The target is a DUF7832 domain-containing protein from Pseudomonadota, possibly just one domain of it. Its binding site spans helices, loops and short strands, mixing exposed aromatic side chains with many acidic ones.

Target sequence: MKYDDASWHYGGDFPADLPQAAGATHIGMFLAWLIRNDYASQELIEEAEEEIELLKSEKLSGAQFLLRVLDEKFTDQELNEEGNAFAVAYYRGEDHDSRFVDDYFEEFGVDGQTMYGVSDDWEQFHRIAPKIDARYQAWVAAGRPEYVI

The starting design, a 75-residue minibinder: QDMSEAERERRERWVNPTPEDEEEIQRMYEEHLANGGNPKYTPQWIQYKFNRSLDESDEDEEEEDERRREKRRRR

Computed backbone of the complex, before any changes:
């Protein structure tokens, strides 16, 4: 299952004044949270140990990890069982109606047109990370339902 | 070769959508709103869902996965 792909975003009406890498920022925020909380798959850990260490020390953003290590693609091969269950429930949602994207829009005050302008830096990550934390805890407390509502 | 021919064709199409593709994206956007969807899902975000639907070829998934594994080994 492919959850997202940065290349799906940088075409058509993508803001002409932004680099293509800006299509990776929202994906990278969630990916960084997953890696920092030890939801990376064993294969990813073995193949990308250095980049995981850089990300955990805040020397490499999640978007840079996606572009550099994952060829722009965020899939179920990157995550362990718990990570995939949460990614399906929260990031993908039912039919890609993503609760993560709703939270991202709310936290940064953006929409589907303006979301790519959010800066790819650790300050912005630390704004969204508490929302992801809260969603994860609520999801666990609810018994890990198939989707976060 | 870092990318399959099918992936290159899909990327070209979503970078340069046809008039028919633009009409379909607009129809999907109107349907999203009619079903009570989040209005912050603008046509740009609906285009993402359209691009995703083009990327779901069964033949491409196996080649893409192997190519990505090879890229990681080489870096």
């Amino acid at each position: 299952m492919k959850y997202d792909d940065a290349s799906w975003h940088y075409g058509g009406d993508f803001p002409a004044d932004l680099p293509q890498a800006a299509g990776a920022t929202h994906i990278g925020m969630f990916l960084a949270w997953l890696i920092r909380n030890d939801y990376a798959s064993q294969e990813l850990i073995e193949e990308a140990e250095e980049e995981i260490e850089l990300l955990k020390s805040e020397k490499l953003s999640g978007a840079q990890f996606l572009l550099r290590v994952l060829d722009e693609k965020f899939t179920d091969q990157e995550l362990n069982e718990e990570g995939n269950a949460f990614a399906v429930a929260y990031y993908r949602g039912e039919d890609h109606d993503s609760r993560f994207v709703d939270d991202y829009f709310e936290e940064f005050g953006v929409d589907g047109q303006t979301m790519y302008g959010v800066s790819d830096d650790w300050e912005q990550f630390h704004r969204i990370a508490p929302k992801i934390d809260a969603r994860y805890q609520a999801w666990v407390a609810a018994g890990r339902p198939e989707y976060v509502i | 070769q870092d990318m399959s021919e099918a992936e290159r064709e899909r990327r070209e199409r979503w970078v340069n959508p046809t008039p028919e593709d633009e009409e379909e994206i607009q129809r999907m956007y109107e349907e999203h709103l009619a079903n009570g969807g989040n209005p912050k899902y603008t046509p740009q975000w609906i285009q993402y869902k359209f691009n995703r639907s083009l990327d779901e070829s069964d033949e491409d998934e196996e080649e893409e996965d192997e190519r990505r594994r090879e890229k990681r080994r080489r870096r």

Every structure and binding outcome here is computed, not measured. Each trial mutates the parent, the best design so far.

## Trial 1: Scattered sites

Binder W14 rests on target S7 and W8, E22 has no steady partner, and D65 hydrogen-bonds to target Q77. What does W14R/E22L/D65R do?

Predicted affinity holds level, so the parent stays. R14 still lies against S7 and W8, and R65 pairs with target D76, perhaps offsetting bonds lost elsewhere.

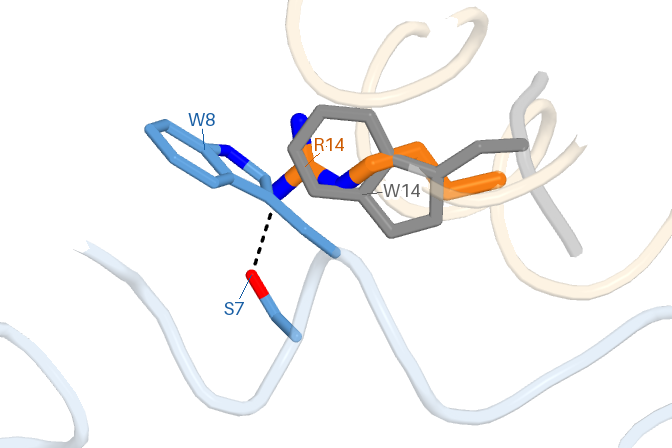
W14R beside target S7 and W8, with the old side chain gray, the new one orange and target residues blue. Dashes in these pictures mark polar contacts in a single prediction; the description keeps to bonds found in a majority of the models.

## Trial 2: A charge on helix 1

Binder E7 forms a salt bridge with target K73. How does the neutral E7Q compare?

Predicted affinity hardly moves, and the parent remains. Q7 finds no lasting partner, suggesting that this bridge contributes little.

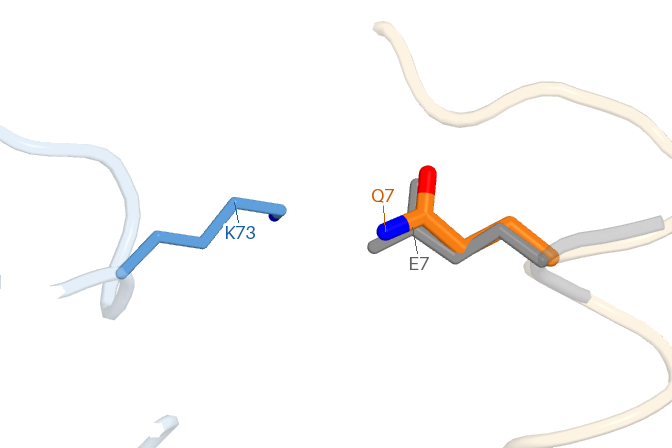
E7Q near target K73.

## Trial 3: Two hydrophobic replacements

Binder K40 lies against target F105 and D111, while D55 pairs with target K2 and hydrogen-bonds to W8. What follows from K40M/D55V?

Predicted affinity decreases, and the binder cannot be placed reliably. Valine can make neither of D55's polar bonds, a possible cause, though K40M may share responsibility.

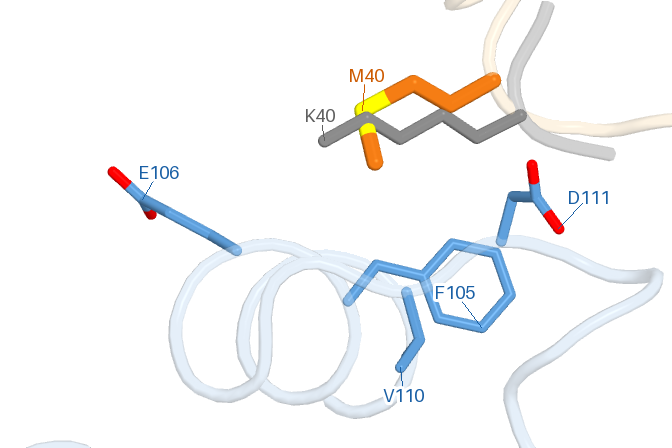
K40M with target F105, E106, V110 and D111.

## Trial 4: Helices 3 and 4

Binder Q44 bonds to the backbone of target D13, Y48 sits against target W8 and H9, and E64 pairs with target K2 and K73. How does Q44N/Y48P/E64W fare?

It decreases predicted affinity and leaves the binding position uncertain. Proline removes an aromatic ring and probably distorts helix 3, but the other mutations could also contribute.

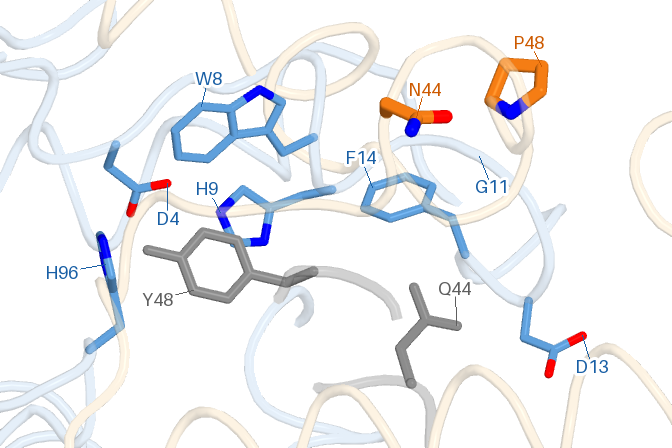
Q44N/Y48P laid onto the parent's pose, near target W8, H9, D13 and H96.

## Trial 5: Charges on helix 4

Binder D65 hydrogen-bonds to target Q77, and R72 forms salt bridges with target E43 and E47. What happens with D65L/R72N?

The parent stays, as predicted affinity is about the same. L65 rests on Q77, while N72 hydrogen-bonds to target E47 and the V69 backbone. Binder R68 now also pairs with E47, which may compensate.

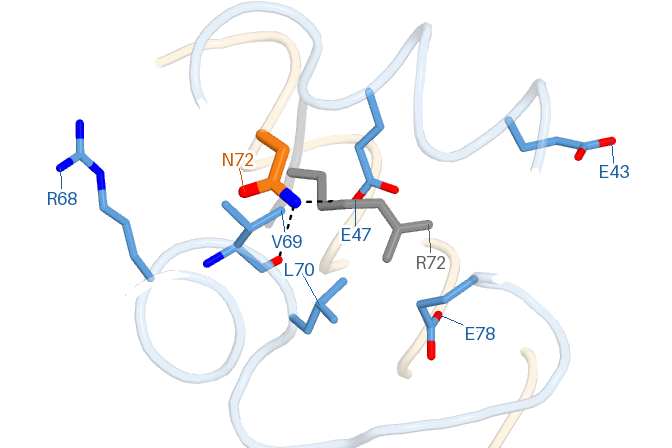
R72N among target E43, E47 and V69.

## Trial 6: A smaller ring

Binder W45 nestles against target H9, V101 and M115. What does W45Y change?

Predicted affinity is essentially unchanged, and tryptophan stays. Tyrosine loses H9 but still covers V101 and M115, so either ring seems to serve this hydrophobic patch.

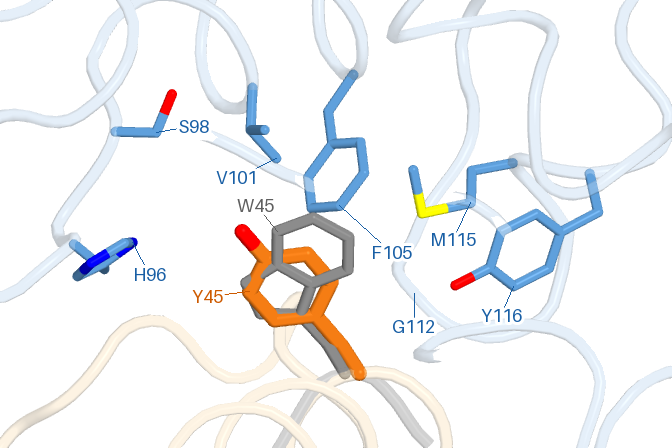
W45Y with target V101, F105 and M115.

## Trial 7: Between helices

Binder E59, in the loop after helix 3, makes no steady target contact. Does E59Y matter?

Predicted affinity increases, and this becomes the parent. Y59 settles against target K2, plausibly because a flat ring suits lysine's long hydrocarbon stem.

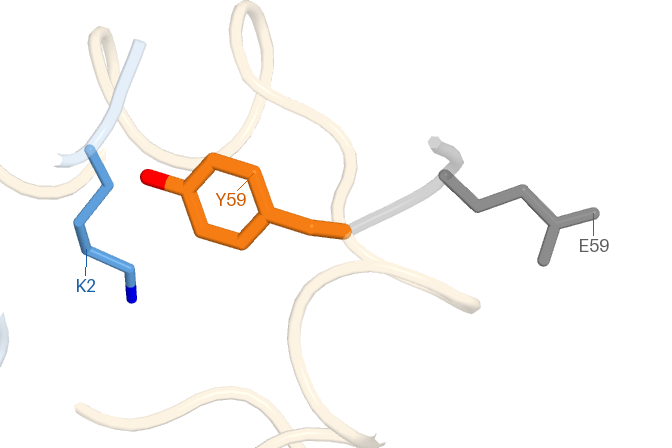
E59Y beside target K2, with the old binder laid onto the new pose.

## Trial 8: Tryptophan on helix 4

Binder R72 touches target V69 besides pairing with E43 and E47. What comes of R72W?

Predicted affinity decreases sharply. W72 lies against target E43, L44 and E47, and binder R68 loses its backbone bonds to target L70 and K73. Since asparagine was tolerated alongside D65L, lost charge may not be the whole explanation: a bulky ring probably fits this acidic patch poorly.

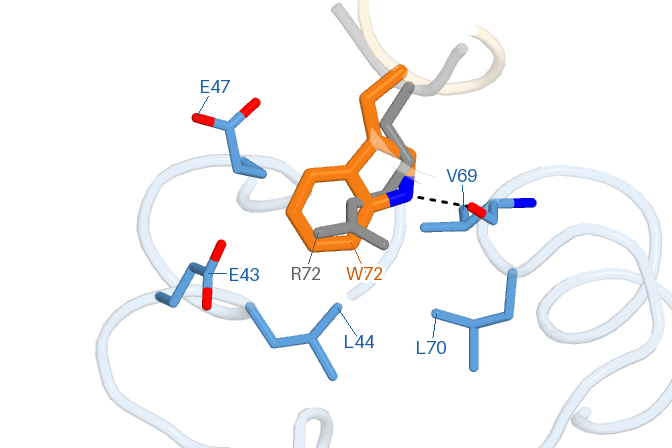
W72 of the R72W variant against target E43, L44, E47 and V69.

## Trial 9: Around the glycine loop

In this parent, binder P17 touches target G12, Q44 bonds to the backbone of target D13 and F14, and Y48 covers target W8 and H9. Where does P17R/Q44Y/Y48K lead?

It brings a large decrease in predicted affinity, with no dependable pose. As in trial 4, positions 44 and 48 change together, suggesting that at least one matters.

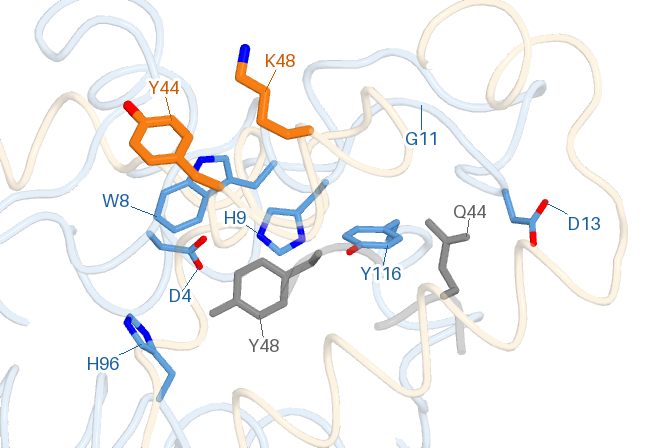
Q44Y/Y48K laid onto the parent's pose, near target W8, H9 and D13.

## Trial 10: Three charged residues

Binder E7, R11 and D55 pair with target K73, E72 and K2, respectively. What is the effect of E7H/R11H/D55L?

Predicted affinity decreases. Neither histidine finds a steady partner, and L55 merely leans on target W8, while binder N51 loses its hold there. Lost charge pairing is a likely cause, though no single mutation is isolated.

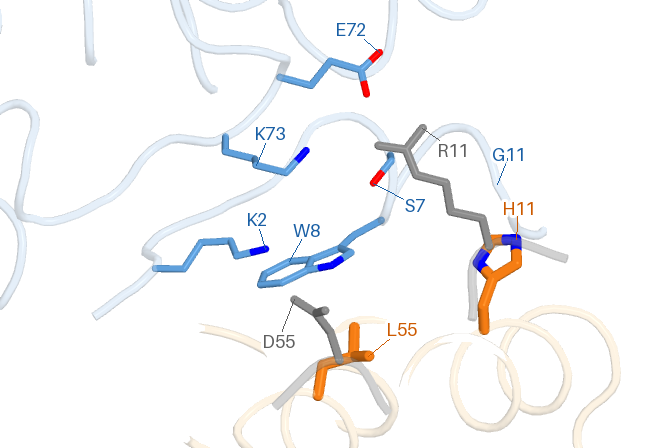
D55L and R11H with target K2, W8, E72 and K73.

## Trial 11: An amide and a ring

Binder D55 bonds to target K2 and W8, and the terminal R75 pairs with target E51. What about D55N/R75Y?

Again predicted affinity decreases. N55 touches W8 without aspartate's polar bonds, and Y75 has no lasting contact. Every replacement of D55 so far accompanies a decrease, hinting that its charge matters, though it never changes alone.

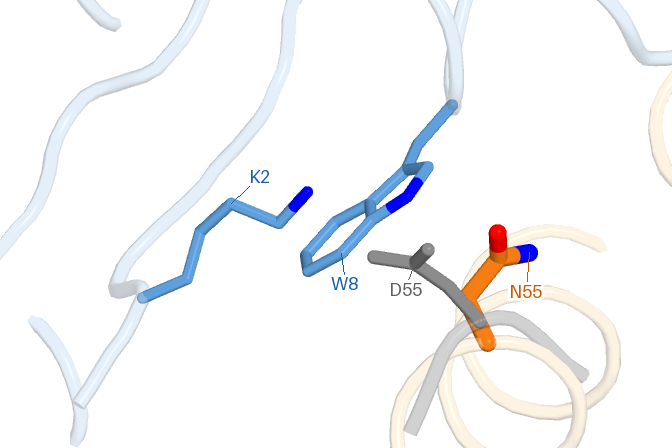
D55N with target K2 and W8.

## Trial 12: Lysine on helix 3

Binder Q47 touches target G12 and bonds to the D13 backbone. What does Q47K bring?

Predicted affinity stays level, so glutamine remains. K47 bonds instead to the backbone of target W8, H9 and Y10, apparently an even trade.

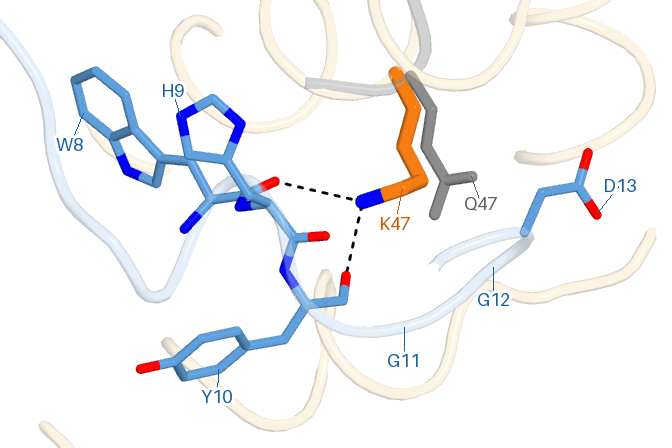
Q47K beside the target stretch from W8 to D13.

## Trial 13: Isoleucine and glutamine

Binder W14 lies on target S7 and W8, and E56 hydrogen-bonds to target H96. How does W14I/E56Q compare?

Predicted affinity increases, and both mutations carry forward. I14 rests on target Y10 and binder R11 reaches target S7, although Q56 has no steady partner and Y59 leaves K2. A better fit for helix 1, or less negative charge facing an acidic target, could explain the gain.

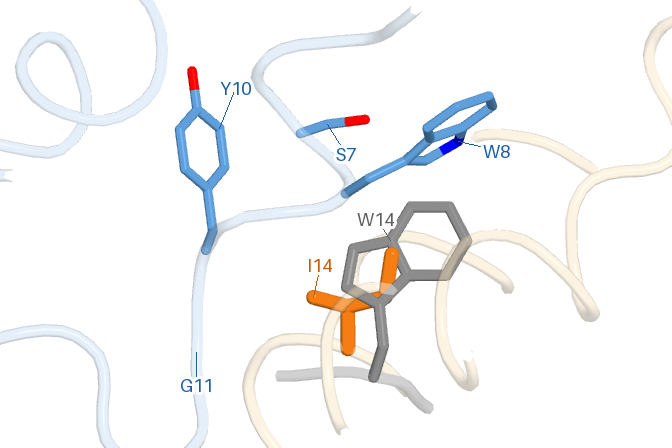
W14I with target S7, W8, Y10 and G11.

## Trial 14: The interface rim

Binder V15 only grazes target G11, G12 and Q20, while P43 and K49 have no steady partners. Does V15L/P43Y/K49L make a difference?

An increase in predicted affinity makes this the new parent. L15 brushes target Y10, G11 and Q20, Y43 skims target D13, and L49 remains unengaged. Such faint contacts do not explain the gain.

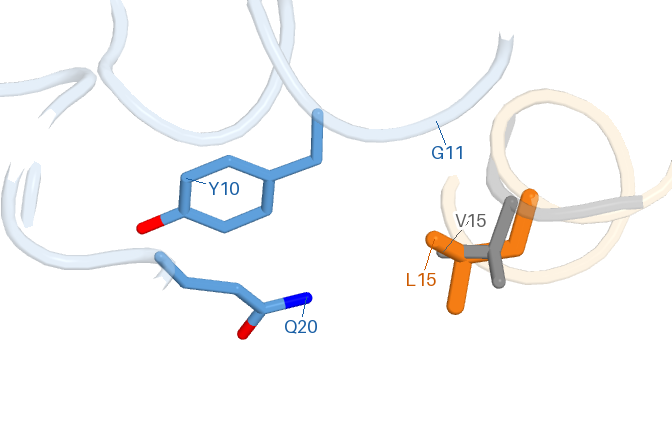
V15L near target Y10, G11 and Q20.

## Trial 15: Similar side chains

Binder T42 bonds to the backbone of target Q113. Binder R68 bonds to the backbone of target L70 and K73 and pairs with E78. What happens with T42I/R68K?

Predicted affinity decreases steeply, and no trustworthy pose emerges. Isoleucine lacks threonine's hydroxyl, and lysine keeps the charge without arginine's fan of hydrogen-bond donors. Either loss could be responsible.

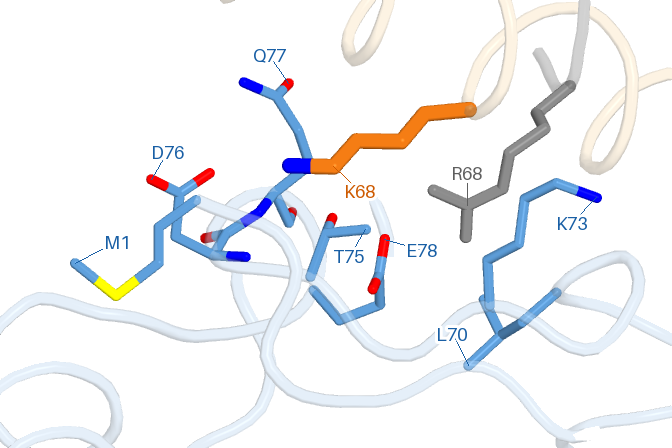
R68K laid onto the parent's pose, near target L70, K73 and E78.

## Trial 16: Helices 1 and 3

Binder E7 pairs with target K73, while R52 lies against target W8 and H96 and hydrogen-bonds to the latter. What follows from E7I/R52Q?

The decrease in predicted affinity is large. I7 has no steady partner, and Q52 keeps arginine's contacts, so these explain little. The earlier tolerance of E7Q casts suspicion on R52Q, although isoleucine may behave differently.

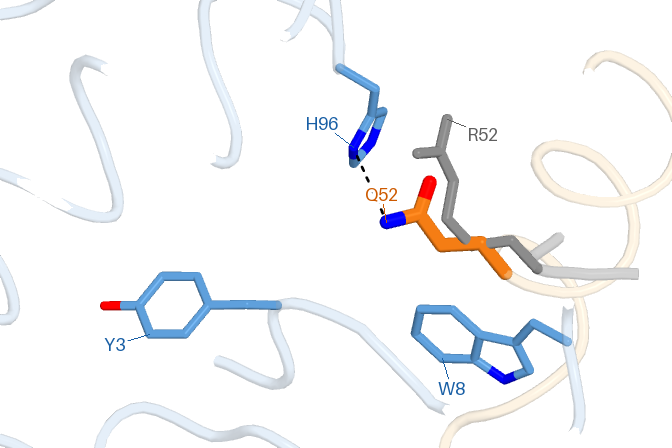
R52Q with target Y3, W8 and H96.

## Trial 17: Neighbors on helix 3

Binder N51 bonds to the backbone of target W8, whose ring R52 also touches. How does N51F/R52Q fare?

Predicted affinity decreases markedly. F51 lies against target W8 and G11 without the backbone bond, and Q52 again keeps its contacts. Both variants with R52Q suggest that arginine's positive charge against the tryptophan ring matters, but neither isolates it.

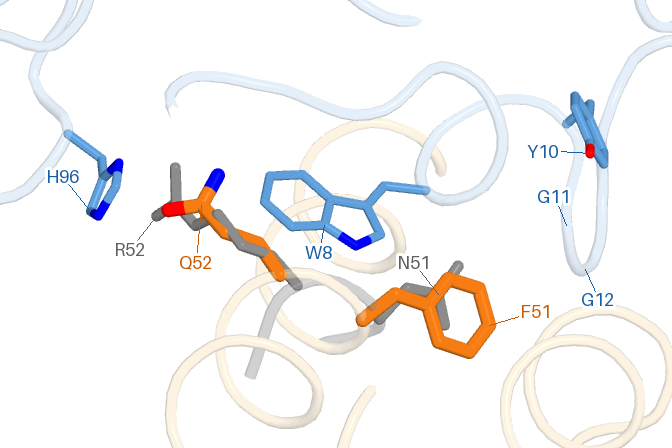
N51F/R52Q with target W8, G11 and H96.

## What the target favors

The best design comes from trial 14 and carries W14I/V15L/P43Y/K49L/E56Q/E59Y. Its predicted affinity is far above the start's, and its modelled interface is confident.

Final sequence: QDMSEAERERRERILNPTPEDEEEIQRMYEEHLANGGNPKYTYQWIQYLFNRSLDQSDYDEEEEDERRREKRRRR

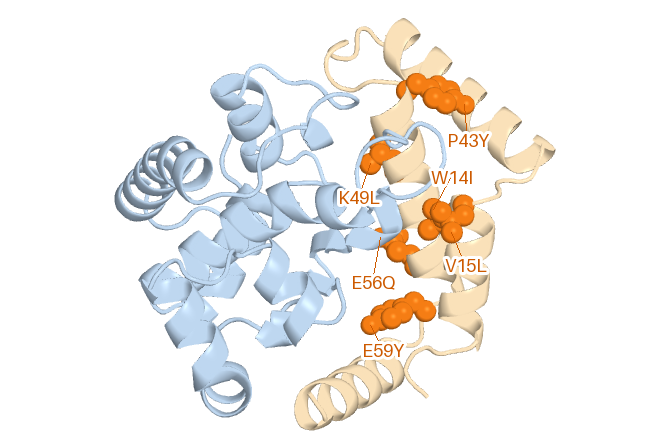
The final complex, with the target pale blue, the binder pale orange and side chains that differ from the start as orange spheres.

The predictions favor surrounding target W8 with the binder's aromatic Y48, amide N51, positive R52 and acidic D55, which also reaches target K2. They favor polar T42 and Q44 for bonding to the target's loop backbones, and tryptophan or tyrosine at binder position 45 over target V101 and M115. On helix 4, binder R68 suits the target's backbone and E78, while position 72 accepts arginine or asparagine beside target E47. Most of these preferences are inferred from combined mutations.

Predicted gains come from the rim, with tyrosine at binder position 59 and, in combinations, aliphatic side chains at 14 and 15. The predictions argue against tryptophan at 72, proline within helix 3, neutralizing R52 or D55, and stripping away the side chains that bond to the target's backbone.